The target was a cathepsin propeptide inhibitor domain-containing protein from Panagrolaimus: MSNDHKNDKEWQDYKQKFDKSYPDEETEKQRYQIYKKNVEENETHNKRFEDGKETYQRGINQFTDKEPHEVC

The starting binder was a nanobody: DVQLVESGGGLVQPGGSLRLSCAASGDTFGIDTMGWYRQAPGKQRELVATITYGGTIEYADSVKGRFTISRDNAKNTVYLQMNSLRPEDTAVYYCNATPLGRPPYNAIYWGQGTLVTVSS

The site comprised a target strand, Q57 to G59, the loop residues around it, including Y56, N61 and T64, and nearby helical residues such as N38, F49, P68 and V71. Numbering is sequential along each chain, not by an antibody scheme. All structures and binding effects here were computed; none was measured.

The starting nanobody, the first lead, could not be placed reliably on the target, so its residues had no assignable contacts.

## Mutant 1: Y105L

Y105L swapped an aromatic ring in the binder's CDR3 for a smaller aliphatic group. With it installed, the nanobody was predicted to be an equivalent binder. Its placement stayed uncertain, and the change was dropped.

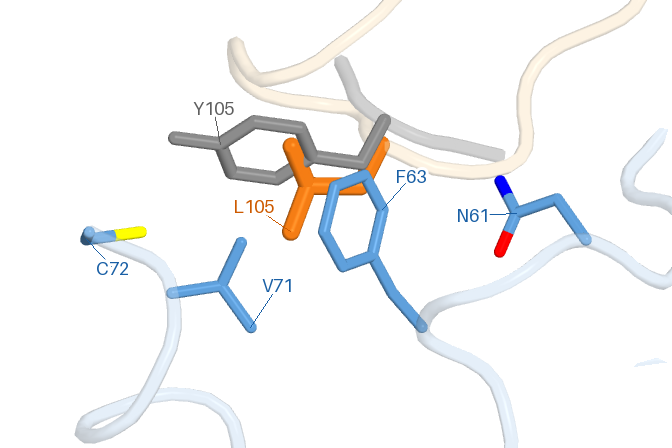
Y105L with target N61, F63, V71 and C72, showing the old side chain in gray, the new in orange and the target in blue. The close-ups each come from a single predicted structure, whose polar contacts are dashed; the description keeps to bonds found in a majority of the models.

## Mutant 2: A107W, I108A

These changes enlarged one CDR3 side chain and trimmed its neighbor. When they were modeled, the complex was destabilized. No dependable pose emerged to explain why, and neither was kept.

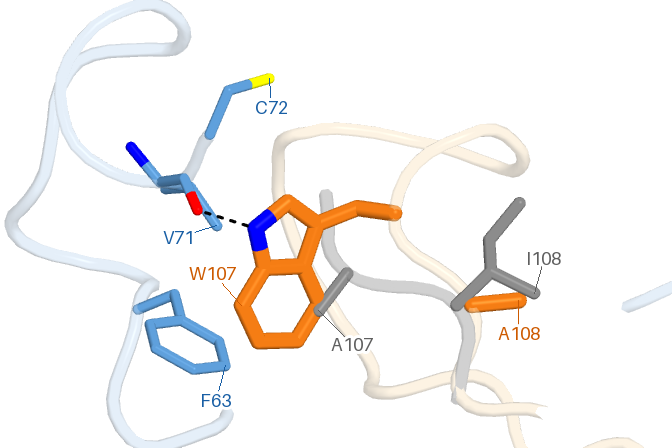
A107W and I108A with target F63, V71 and C72, the old binder laid onto the new pose.

## Mutant 3: N106G

N106G removed an amide from CDR3, and predicted affinity fell. Glycine may have loosened the loop, but the binding mode remained unresolved. N106 stayed.

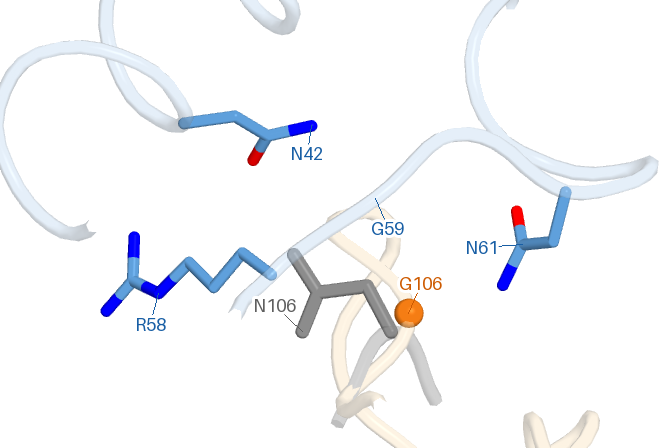
N106G with target N42, R58, G59 and N61.

## Mutant 4: G101L, N106P

Both changes restricted the CDR3 backbone. The current lead was predicted to remain the better binder and was retained. With the mutant's position uncertain, neither change could be singled out.

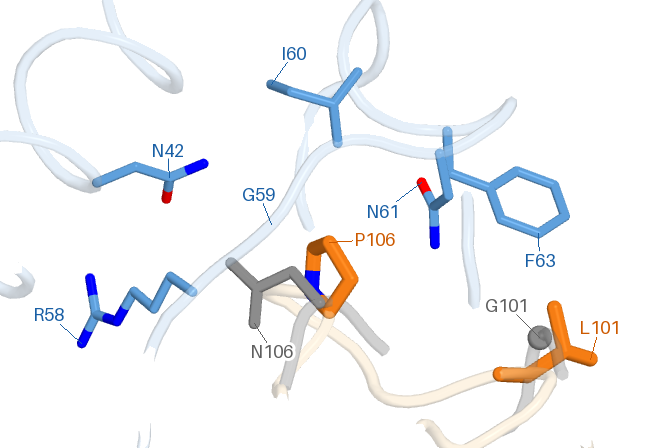
G101L and N106P with target R58, G59, N61 and F63.

## Mutant 5: G101N

G101N added a small polar side chain to CDR3. For predicted binding, it was neutral. The asparagine found no lasting partner on the target and was not adopted.

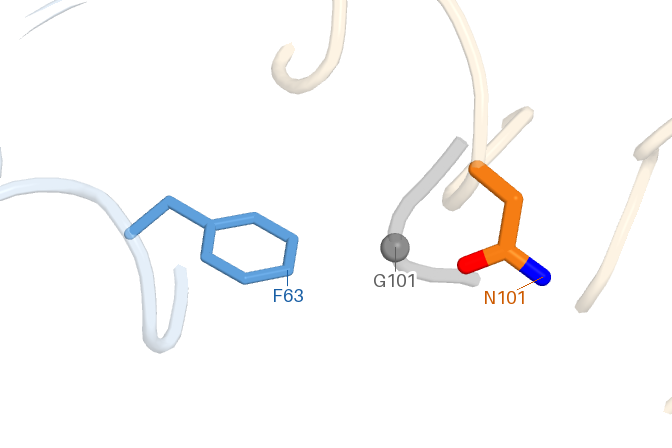
G101N with target F63.

## Mutant 6: G101F, I108S

This pair added a ring at binder position 101 and a hydroxyl at 108. Against the current lead, the computed outcome was negative for binding. There was no trustworthy interface to interpret, and both were discarded.

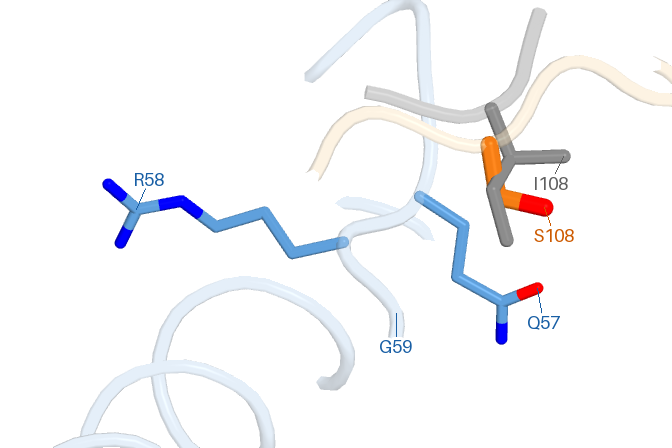
I108S with target Q57, R58 and G59.

## Mutant 7: Y105F, Y109W

Two CDR3 tyrosines became other aromatics. With these installed, the nanobody was expected to bind about as well as before. It still had no settled orientation, and the tyrosines stayed.

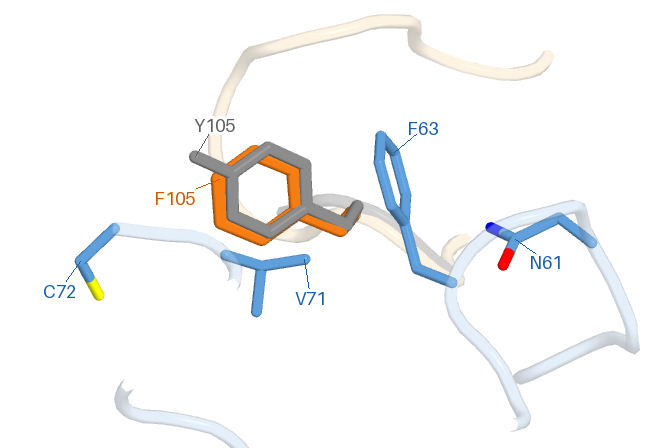
Y105F with target N61, F63, V71 and C72.

## Mutant 8: L100V

L100V shortened a hydrophobic CDR3 side chain. When it was modeled, the complex was essentially unaffected and remained poorly defined. L100 was retained.

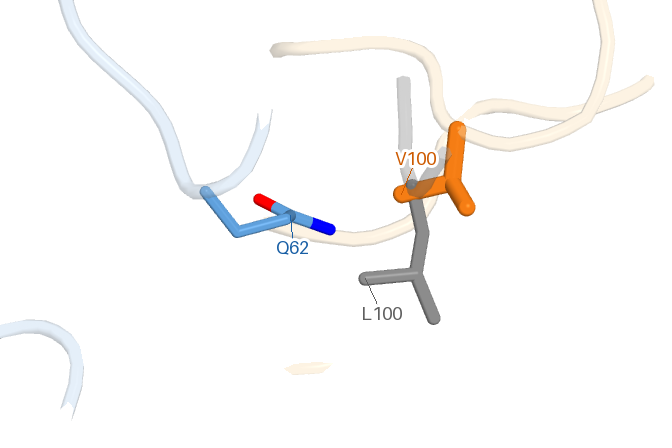
L100V with target Q62.

## Mutant 9: R102P, P103L

Together these changes removed a positive charge from CDR3, moved a proline one place earlier and added a leucine. Predicted affinity rose sharply, and this became the current lead.

The nanobody now had a well-defined pose, with P102 against target V71 and the L103 backbone hydrogen-bonded to target N61. Proline constrains the backbone and lacks an amide hydrogen, so moving it may have reshaped the loop to fit. The two contributions were not separated.

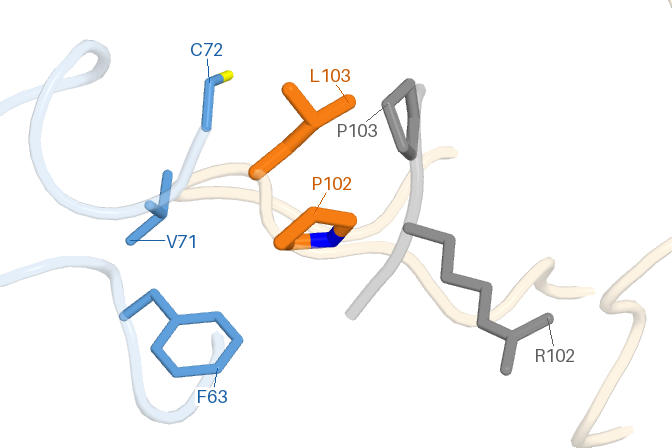
R102P and P103L with target F63, V71 and C72, the old binder laid onto the new pose.

## Mutant 10: I57T, P102R

Binder I57, in CDR2, had no persistent target contact, while P102 lay against target V71. With both changed, the current lead was predicted to be by far the better binder, and it stayed. The defined pose was lost. Restoring arginine was the likelier cause, given the previous mutant, though I57T could have contributed.

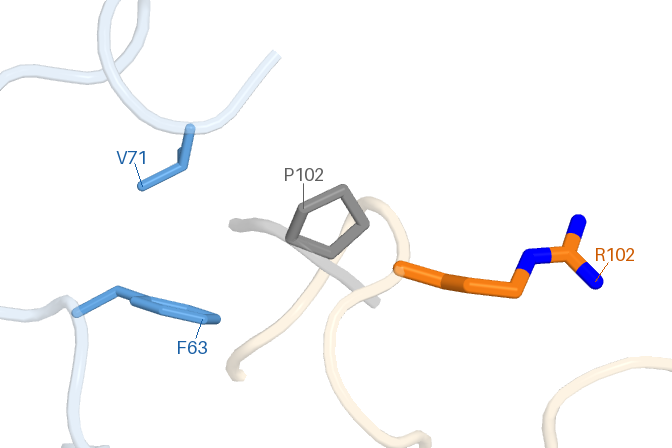
P102R with target F63 and V71, the mutant laid onto the earlier pose.

## Mutant 11: A107I

Binder A107 rested against target Y56. For predicted binding, A107I was beneficial, and it joined the current lead. Isoleucine met the same tyrosine, probably covering more of its ring than a methyl group could.

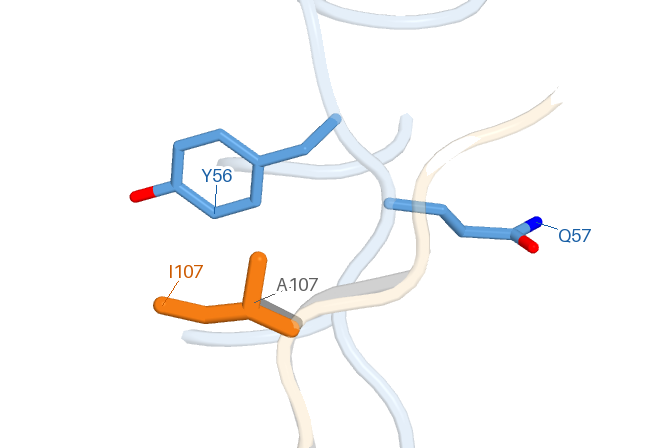
A107I with target Y56 and Q57.

## Mutant 12: P104I, N106S

Binder P104 touched target N38 and P68, and its backbone hydrogen-bonded to T64. Binder N106 paired backbones with target G59, and both lay against and hydrogen-bonded to N61. The computed outcome of replacing both was flat for binding, so the lead stood.

I104 touched target F63 and P68, while S106 leaned on G59 and lost the N61 contacts. The backbone bonds to T64 and G59 survived, which may explain the tolerance.

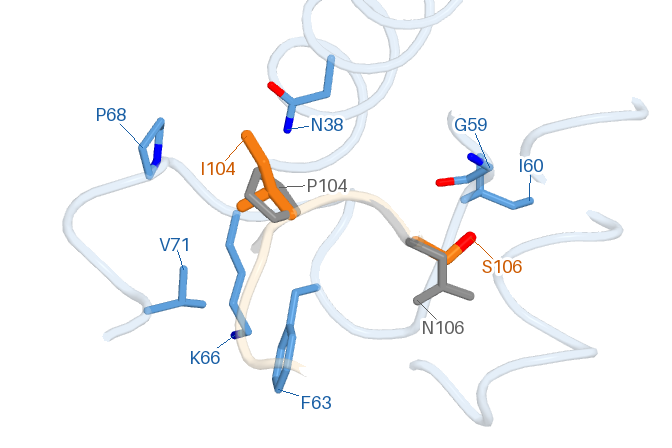
P104I and N106S with target N38, G59, F63 and P68.

## Mutant 13: N106D

N106D put a negative charge on the binder residue that engaged target G59 and N61. With it installed, the nanobody was a predicted equal of the current lead, which stayed. Aspartate, nearly the same shape as asparagine, preserved those contacts, and its charge apparently added nothing.

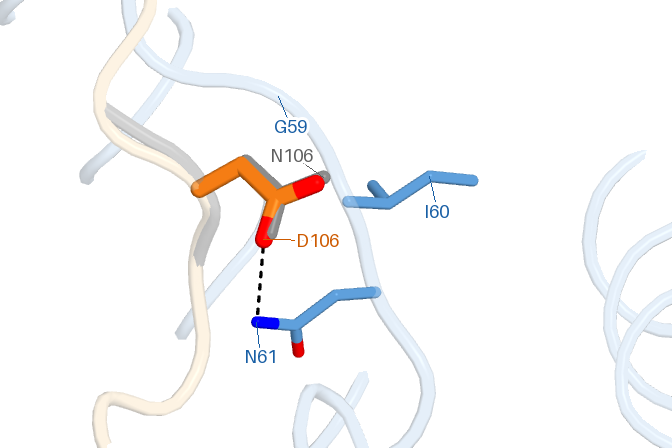
N106D with target G59, I60 and N61.

## Mutant 14: G101T

Binder G101 only grazed target F63. When G101T was modeled, the complex was stabilized, and the change was carried forward.

Threonine also only brushed F63, but binder P104 gained contact with that ring. The effect may have been indirect, with a small beta-branched residue steadying the loop. Asparagine had not helped here, though it was tried before the loop was remodeled.

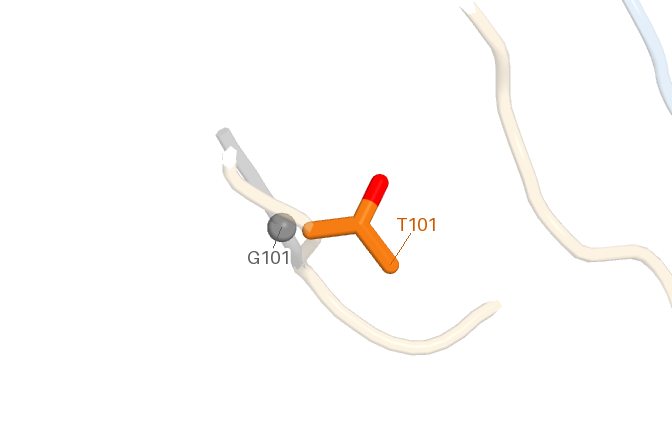
G101T, with no target residue close enough to draw.

## Mutant 15: P104G, Y105Q

Binder P104 lay against target F63 and Y105 against R58, and their backbones hydrogen-bonded to T64 and N61, respectively. With both replaced, predicted affinity fell steeply, and the pair was rejected.

The nanobody could no longer be placed reliably. Losing both rings plausibly removed packing surface and freed the backbone that made those bonds, though neither change was tested alone.

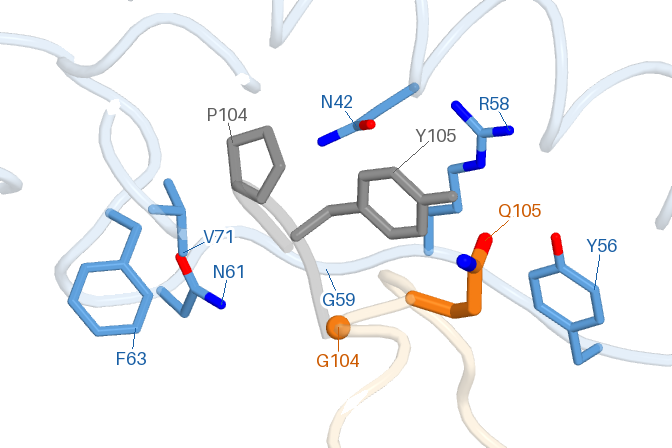
P104G and Y105Q with target R58, N61 and F63, the mutant laid onto the earlier pose.

## Mutant 16: F29A, T98I

Neither binder F29 in CDR1 nor T98 in CDR3 touched the target consistently. With both changed, the current lead was outperformed in the prediction, and the mutant replaced it.

The new residues made no regular contact either, and binder N106 lost its hydrogen bond to target N61. The contacts did not explain the gain, and neither change could take sole credit.

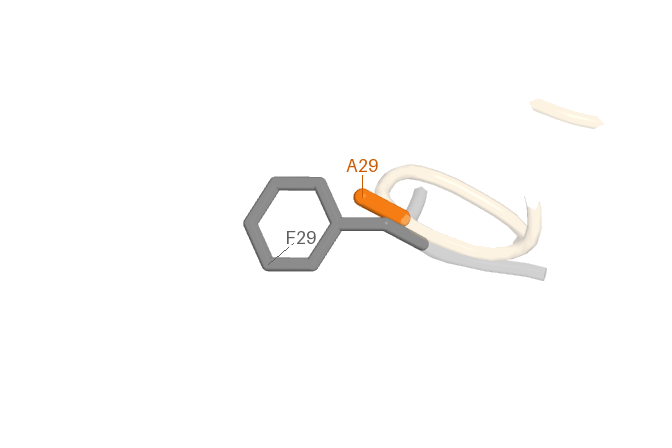
F29A, with no target residue close enough to draw.

## Mutant 17: L103H, I107Y

Binder L103 made a backbone hydrogen bond to target N61, and I107 sat against Y56. For predicted binding, changing both was detrimental, and the lead was kept.

The new residues held those contacts, and binder N106 regained its bond to N61. However, P104 lost touch with target N38, and N106 no longer nestled against G59. One or both of the more polar rings may have shifted the loop.

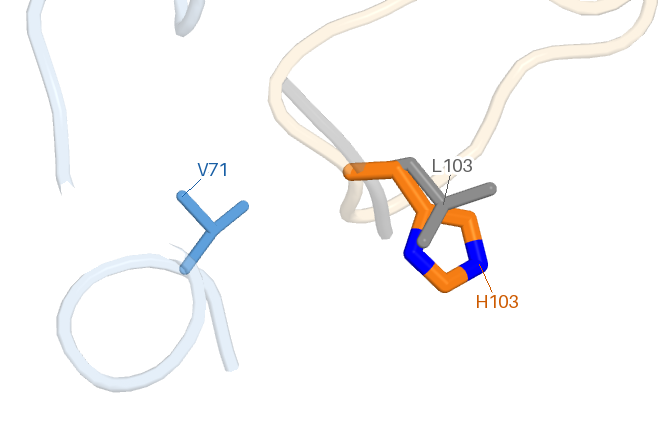
L103H with target V71.

## Mutant 18: Y105F

Binder Y105 lay along target R58, with its backbone bonded to N61. Against the current lead, the computed outcome of Y105F was flat, and tyrosine stayed. Phenylalanine kept both interactions, suggesting the hydroxyl was dispensable.

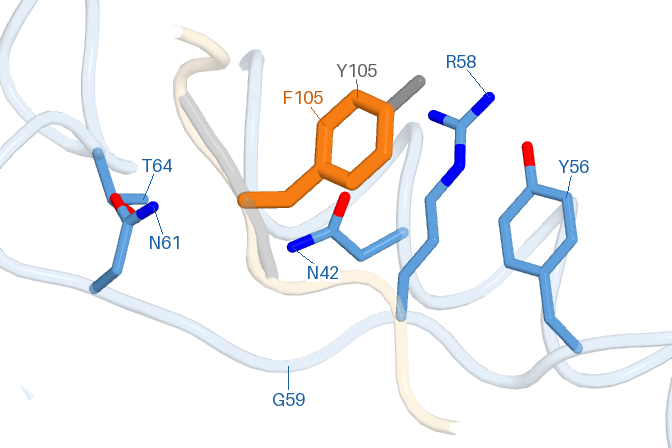
Y105F with target Y56, R58, N61 and T64.

## What the target wants

The best design was mutant 16, carrying F29A, T98I, G101T, R102P, P103L and A107I. It had a confidently modeled interface and was predicted to bind far better than the start: DVQLVESGGGLVQPGGSLRLSCAASGDTAGIDTMGWYRQAPGKQRELVATITYGGTIEYADSVKGRFTISRDNAKNTVYLQMNSLRPEDTAVYYCNAIPLTPLPYNIIYWGQGTLVTVSS

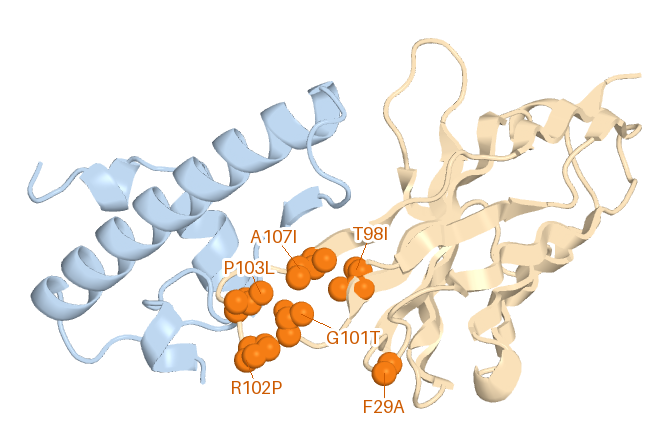
The final complex, with the target pale blue, the binder pale orange and side chains that differ from the start as orange spheres.

The predictions favored a CDR3 that presented its backbone to the target. Binder N106 and I108 paired with the main chain of target G59 and Q57, while the backbones of L103 and Y105 bonded to N61, and that of P104 to T64. From the framework, binder D1 hydrogen-bonded to target T55, and W110 lay against F49 and bonded to Q57.

For binder side chains, the models favored threonine at 101, proline then leucine at 102 and 103, and isoleucine at 107, which shared target Y56 with Y109. They accepted a nonpolar proline or isoleucine at 104 near target P68, tyrosine or phenylalanine at 105 against R58, and a small polar residue at 106.

They argued against arginine at 102, glycine or proline at 106, trimming I108, removing both rings at 104 and 105, and combining H103 with Y107. Most of those warnings came from paired changes, and those at 106 and 108 came before any pose was established.